# Mutating a nanobody against cytochrome P450

The target, cytochrome P450 from Pseudomonadota: MNELEEVKTCEAQLRLAMLSSDVEGLSALIDEGLVFTGPDGSVLGKAQDLSAHQSGLLKLERLDVLSCDLHRVENMVFTTTKAKLVGRFGDMRIDGIHAYTRLWSRASGQWQVVAGQVGRIA

The starting nanobody, numbered sequentially like the target: EVQLVESGGGLVQAGGSLRLFCAASGFTVSNEIMAWLRQAPGKRREWVALILPEDVTFYADSVKDRFTISRDNAKNTVSLQMNSLKPEDTAIYFCARNLSPDDWLWGQGTQVTVSS

Co-folded model of the target and the binder:
């Protein structure tokens, strides 16, 4: 099985879990040591990232993937995903083209996100 | 029994300060998703402040830089420090605990009235 194809599948699963606020699905795809920088510059760990979805602080209405590039980095996979996002983060309206950068690791025995960030590009 | 009891509300002049407290029983507030919300007369309830695990906080734009949510794990309380109060802040303030998506435990509320 190709590791890049496995991670591409994980990216698709993550997208669906984010859109549906599927906290259990997200928890399976996120490493306990996660460091994630949100669109407002907030730095969140796994507990806070899951809590943002659970509480409704982050609510995505659309996440339309425009491109997804994958790169091997040692025993990990680095992804860059451009997507059209519609939703909200707190009182901040999300409506535009955003770029996600994520680092995936299988050190736990399954592919999980260990680091990432998202920023608006258009 | 799981309970949230708000206190500290009252009448205050515009520009003044007030501190609300939320006492929790039946669970510990540490690393819980806790919030303050408010409901003004004739309006729907709106979020004010949110505190996530490891004390990461978020605020509604209308109160940002004026209000501060915090928790005291030793006293098992969540508080809301409200500074530079405006008549528009007049509302019943509720402490809340998130249990799951779309499921929140609410307190009974405490009235805050800001006179001009």
């Amino acid at each position: 099985m190709n590791e890049l194809e496995e991670v591409k599948t994980c990216e698709a699963q993550l997208r669906l879990a984010m859109l549906s606020s599927d906290v259990e699905g997200l928890s399976a795809l996120i490493d306990e040591g996660l460091v994630f920088t949100g669109p407002d510059g907030s730095v969140l760990g796994k507990a806070q990232d899951l809590s943002a979805h659970q509480s409704g602080l982050l609510k995505l209405e659309r996440l339309d993937v425009l491109s997804c590039d994958l790169h091997r980095v040692e025993n990990m996979v680095f992804t860059t995903t451009k997507a059209k996002l519609v939703g909200r983060f707190g009182d901040m309206r999300i409506d535009g083209i955003h770029a996600y950068t994520r680092l995936w690791s299988r050190a736990s025995g399954q592919w999980q996100v260990v680091a990432g960030q998202v920023g608006r590009i258009a | 029994e799981v309970q949230l009891v708000e206190s500290g509300g009252g009448l205050v002049q515009a520009g003044g300060s007030l501190r609300l407290f939320c006492a929790a029983s039946g669970f510990t507030v540490s690393n819980e998703i806790m919030a303050w919300l408010r409901q003004a007369p004739g309006k729907r309830r709106e979020w004010v402040a949110l505190i996530l695990p490891e004390d990461v906080t978020f605020y509604a734009d209308s109160v940002k830089d004026r209000f501060t949510i915090s928790r005291d794990n030793a006293k098992n309380t969540v508080s809301l420090q409200m500074n530079s109060l405006k008549p528009e802040d007049t509302a019943i303030y509720f402490c809340a605990r998130n249990l799951s998506p779309d499921d929140w435990l609410w307190g009974q509320g405490t009235q805050v009235t800001v006179s001009s």

Nothing was measured in a lab: every structure and effect described here is a computer prediction.

1. E54Y/L99T was predicted to be strongly deleterious compared with the starting design, the first incumbent. The binder's Glu54, in CDR2, had hydrogen-bonded to the target's Gln48, while Leu99 in CDR3 only grazed the target's Gln54. The variant could not be placed reliably on the target, and either the bulky tyrosine or the smaller, polar threonine could have been responsible.

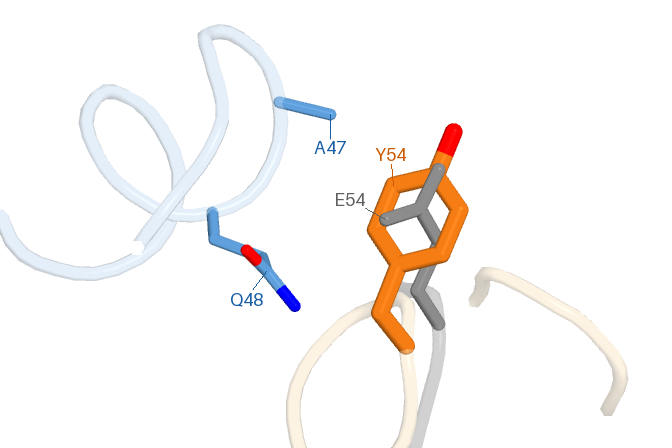
E54Y near the target's Ala47 and Gln48, with the old side chain in gray, the new one in orange and target residues in blue. Throughout, dashed lines are the polar contacts of just the one model drawn; a bond that most other predictions lack is treated as absent in the text.

2. S30R/E32K also had a strongly deleterious predicted effect. Neither CDR1 residue had held a steady contact with the target, so the contacts did not explain why the binding pose became uncertain. Added positive charge may have been unwelcome, since the target is acidic overall.

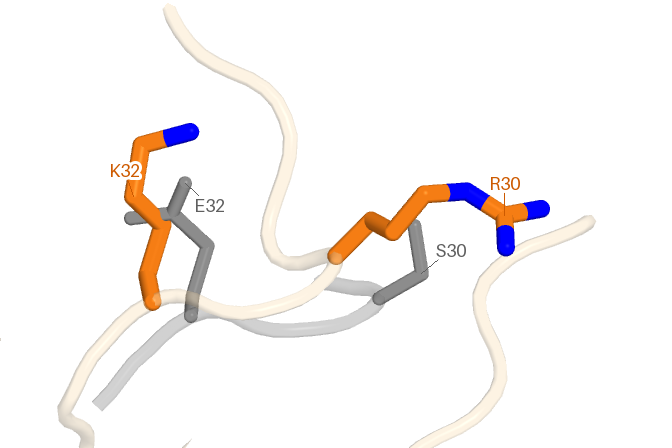
S30R/E32K, with no target residue close enough to be drawn.

3. For N98L, the prediction was strongly deleterious. The binder's Asn98, in CDR3, had hydrogen-bonded to the target's Gln54. Leucine is similar in size but lacks the amide, and losing that bond may be why no dependable complex emerged.

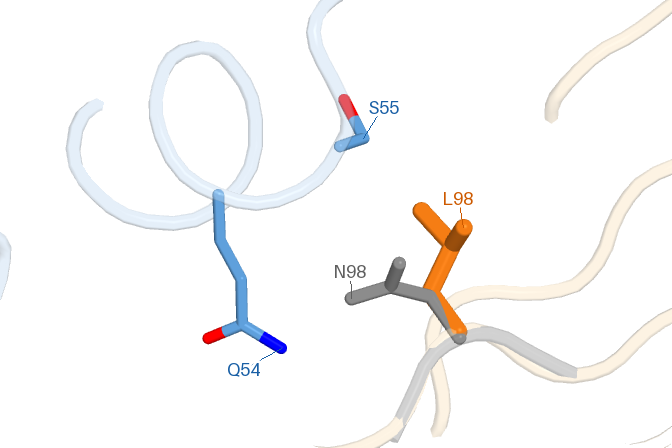
N98L laid onto the earlier design's pose, beside the target's Gln54 and Ser55.

4. P101M was predicted to be highly deleterious. Pro101 in CDR3 had rested against the target's Gln54, whereas the variant found no convincing position. A long, flexible methionine may have fitted poorly in a spot occupied by a compact ring.

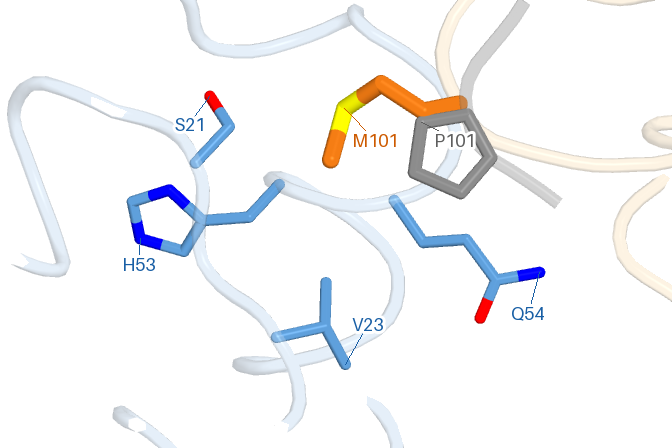
P101M among the target's Ser21, Val23, His53 and Gln54.

5. N98S came out as strongly deleterious in the prediction, with its pose in doubt. Serine can form hydrogen bonds, but it is shorter than asparagine and may not have reached the target's Gln54. Polarity alone was apparently not enough.

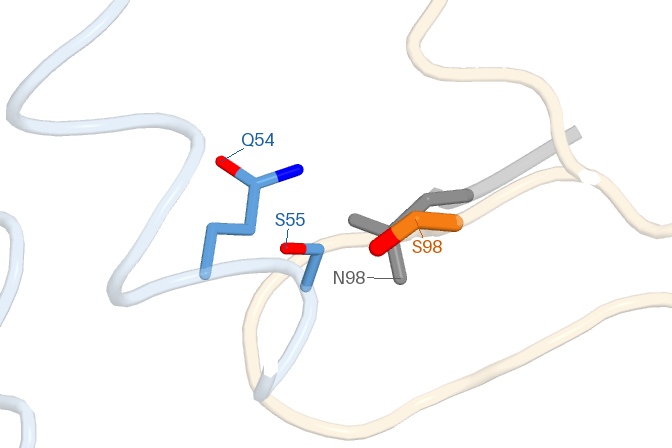
N98S beside the target's Gln54 and Ser55.

6. Together, F58L/S100F were predicted to be markedly deleterious. Phe58 in CDR2 had lain against the target's hydrophobic Leu57 and Phe89, while the binder's Ser100 just brushed the target's Gln54. Shrinking one side chain could have left a gap and enlarging the other could have crowded CDR3, but no trustworthy pose was available to tell which.

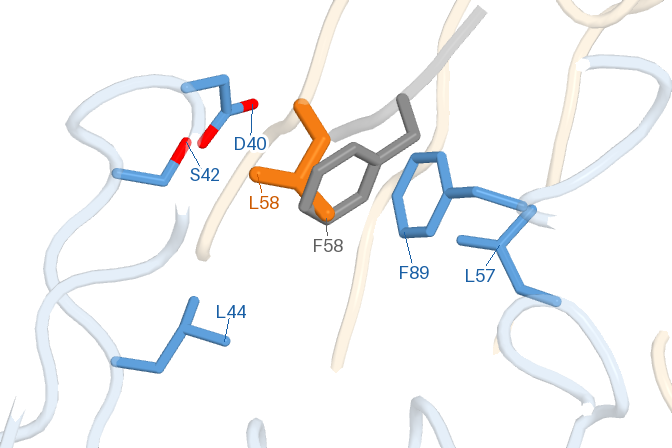
F58L with target residues including Leu44, Leu57 and Phe89.

7. L50F/L99Y had a large deleterious predicted effect. Leu50 in CDR2 had nestled against the target's Ser55 and Leu57, and the binder's Leu99 lay at the fringe of the interface. Either aromatic ring might have been too bulky, though the new contacts could not be established.

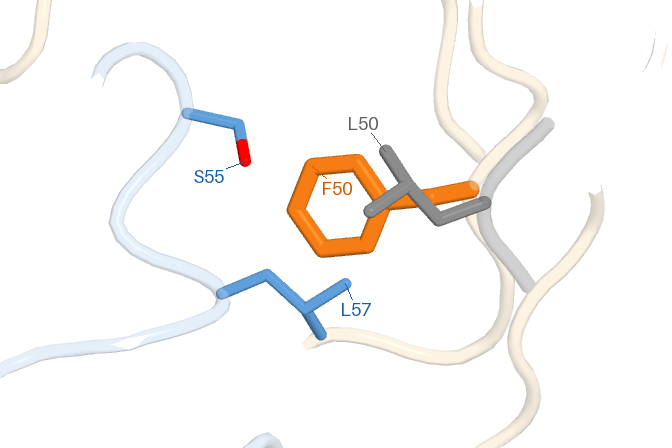
L50F beside the target's Ser55 and Leu57.

8. The prediction for N98A was strongly deleterious, again without a reliable pose. Alanine removed the binder's amide and added no bulk, which suggested that the missing hydrogen bond to the target's Gln54 mattered even without crowding.

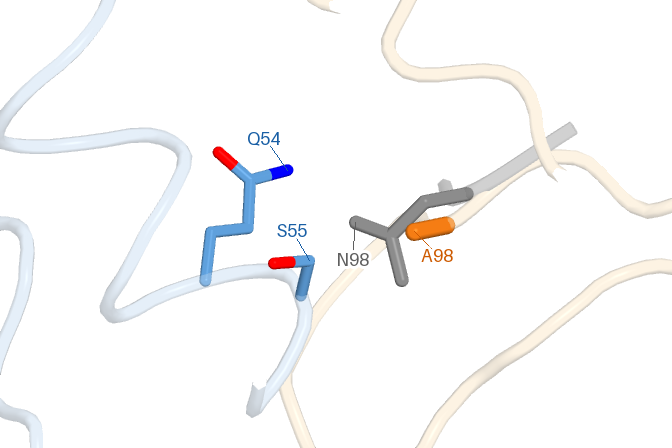
N98A beside the target's Gln54 and Ser55.

9. P101L was predicted to be severely deleterious. The binder's proline had leaned on the target's Gln54, but with leucine the arrangement of the two proteins was unclear. Like methionine, leucine reaches farther from the backbone and may have needed more room than was available.

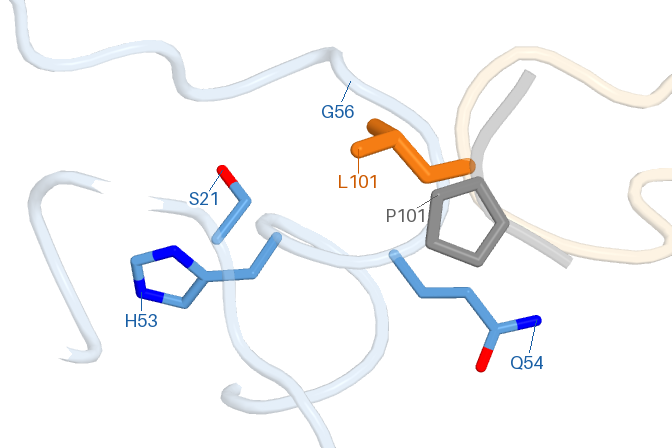
P101L near the target's Ser21, His53, Gln54 and Gly56.

10. With I33F/P53G, the predicted effect was strongly deleterious. Ile33 in CDR1 had touched the target's Ser51 and Gln54. Pro53 in CDR2 had sat against the target's Ala47 and made a backbone hydrogen bond to its Gln48. An oversized ring or a loop loosened by glycine could each account for the unresolved pose.

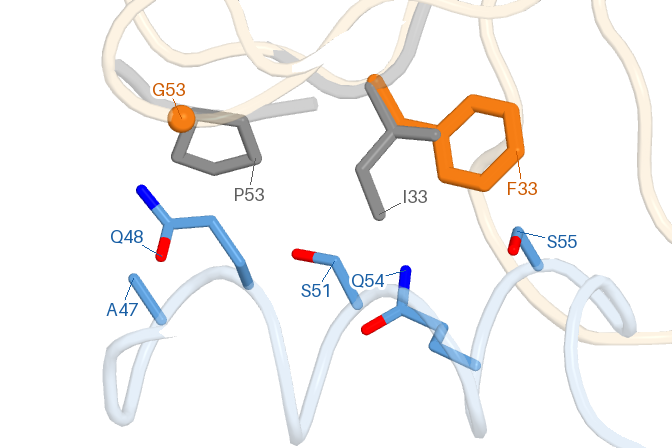
I33F/P53G laid onto the earlier design's pose, near the target's Ala47, Gln48, Ser51 and Gln54.

11. On its own, P53I was predicted to be strongly deleterious and gave no credible complex. Isoleucine kept the position hydrophobic but, like glycine, lacked proline's ring. That ring may have shaped CDR2 for its backbone hydrogen bond to the target's Gln48.

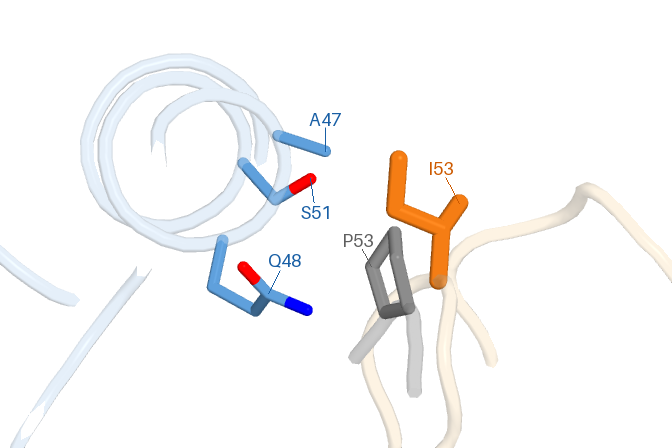
P53I beside the target's Ala47, Gln48 and Ser51.

12. V56L was predicted to be beneficial, and this variant became the incumbent. Valine and leucine at this CDR2 position both lay against the target's Gln48, and leucine's longer reach may have suited it better. However, the binder's Leu52 lost its contact with Gln48 and its Glu54 lost the hydrogen bond, so the contacts did not fully explain the gain. That bond was evidently dispensable here.

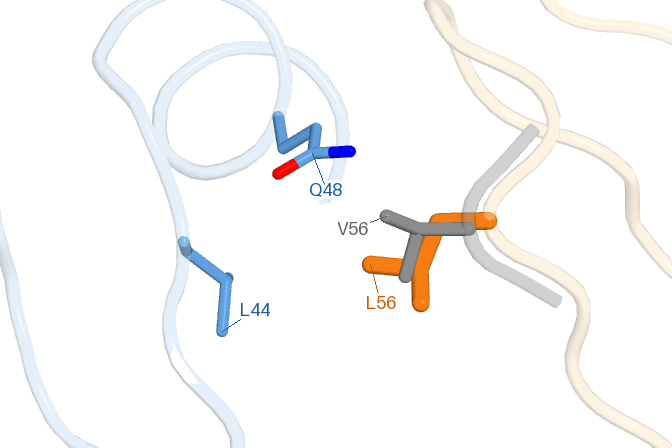
V56L near the target's Leu44 and Gln48.

13. Against the new incumbent, L56I/P101R was predicted to be strongly deleterious, leaving the pose uncertain. The binder's Leu56 had contacted the target's Gln48, and its Pro101 the target's Gln54. Arginine was another long side chain at 101, and a positive one, but the altered branching at 56 could also have contributed.

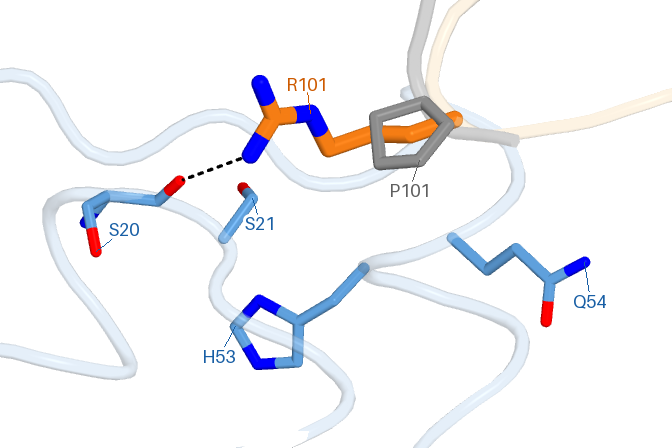
P101R near the target's Ser20, Ser21, His53 and Gln54.

14. E54L/L56F proved heavily deleterious in the prediction. By now the binder's Glu54 only skimmed the target's Gln48, while Leu56 rested against it. The variant had no dependable placement, perhaps because CDR2 lost a negative charge or gained too much hydrophobic bulk beside a polar residue.

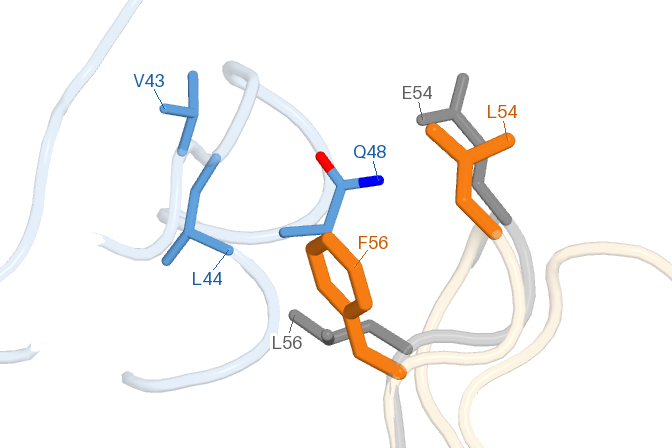
E54L/L56F near the target's Val43, Leu44 and Gln48.

15. N98F was predicted to be strongly deleterious. The binder's amide, bonded to the target's Gln54, gave way to a large nonpolar ring, and the pose was no longer clear. Small, medium and large replacements had now all fared badly, pointing to a need for asparagine's particular hydrogen-bonding geometry.

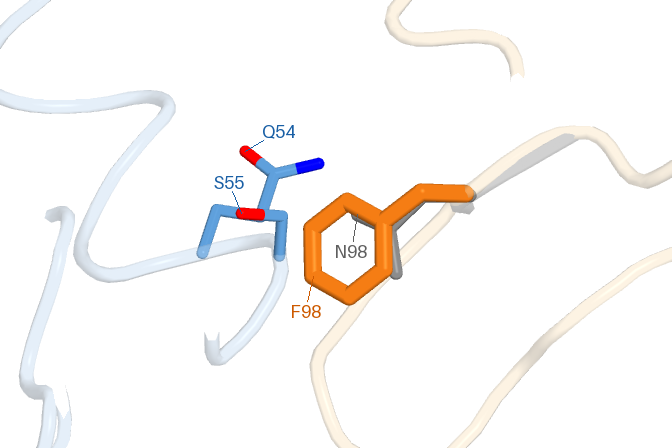
N98F laid onto the earlier design's pose, beside the target's Gln54 and Ser55.

16. A beneficial effect was predicted for L52I/P101V, which took over as the incumbent with Leu56 retained. The binder's Ile52 kept leucine's contact with the target's Ser51 and restored one with Gln48. Val101 kept proline's contact with the target's Gln54 and added Ser21, although the binder's Trp47 stopped lying against the target's Asp91. Compact valine may have fitted where longer side chains had not, but neither mutation was tested alone.

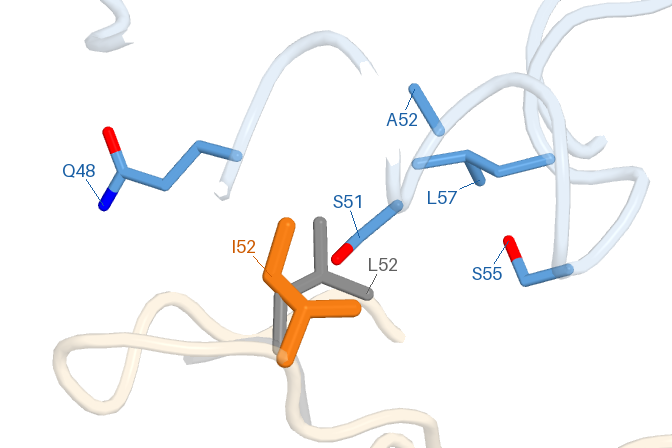
L52I among the target's Gln48, Ser51, Ala52, Ser55 and Leu57.

17. S30D was predicted to be beneficial and joined V56L/L52I/P101V in the incumbent. Neither serine nor aspartate at this CDR1 position made steady contact with the target, though the binder's framework residue Trp47 settled back against the target's Asp91. Any benefit was probably indirect, and simple charge attraction was an unlikely explanation with an acidic target.

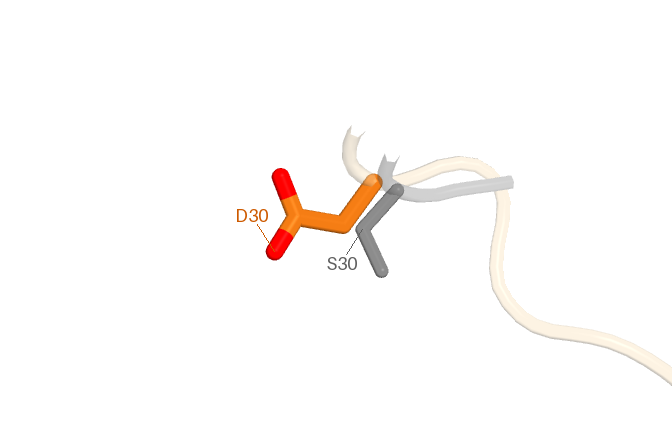
S30D, with no target residue close enough to be drawn.

18. For L50S/S100Y, the predicted outcome was strongly deleterious, with no reliable binding arrangement. Serine removed the binder's hydrophobic side chain facing the target's Ser55 and Leu57, while tyrosine added bulk where Ser100 had lightly touched the target's Gln54. Either change could have been the cause.

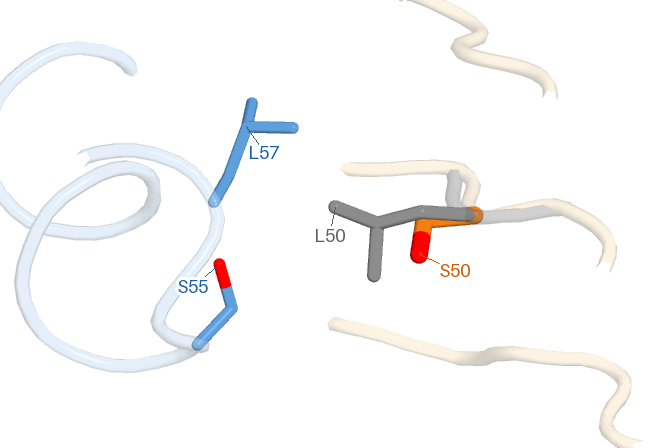
L50S laid onto the earlier design's pose, beside the target's Ser55 and Leu57.

The best design overall was variant 17, carrying S30D/L52I/V56L/P101V. It was predicted to be far better than the start, with a confidently modelled interface.

Its sequence: EVQLVESGGGLVQAGGSLRLFCAASGFTVDNEIMAWLRQAPGKRREWVALIIPEDLTFYADSVKDRFTISRDNAKNTVSLQMNSLKPEDTAIYFCARNLSVDDWLWGQGTQVTVSS

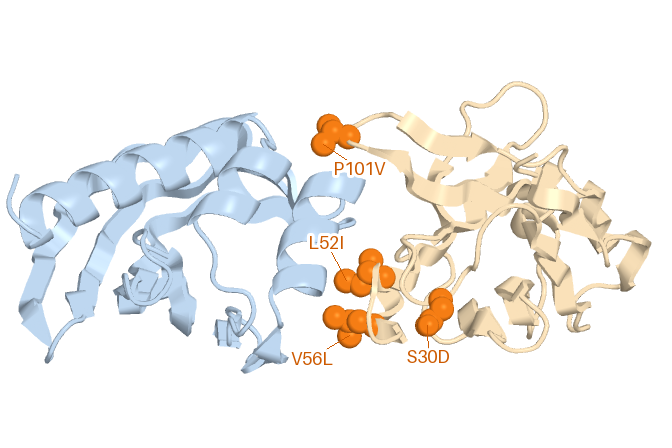
The final complex, with the target in pale blue, the binder in pale orange and the side chains that differ from the start as orange spheres.

The predictions favored a binder that met the target's helical stretch from Ala47 to Ser55 with mostly compact side chains. The clearest preferences were the binder's Asn98, hydrogen-bonded to the target's Gln54, and its Pro53, set against the target's Ala47 with a backbone bond to Gln48. The binder's Ile33, Ile52 and Val101 added nonpolar contacts along that stretch, with Val101 also reaching the target's Ser21.

Nearby, the binder's aliphatic Leu50 and aromatic Phe58 and Trp104 covered the target's Ser55, Leu57 and Phe89. The framework residues Trp47 and Asp61 hydrogen-bonded to the target's Asp91, although Asp61 also brought a like charge close to it. Leucine at binder position 56 and aspartate at 30 were favored, even though neither was among the final design's main contacts.

The predictions argued against replacing the binder's Asn98 or Pro53, or putting long side chains at 101. Added positive charge and new aromatic rings also looked unpromising, though most of that evidence came from paired mutations.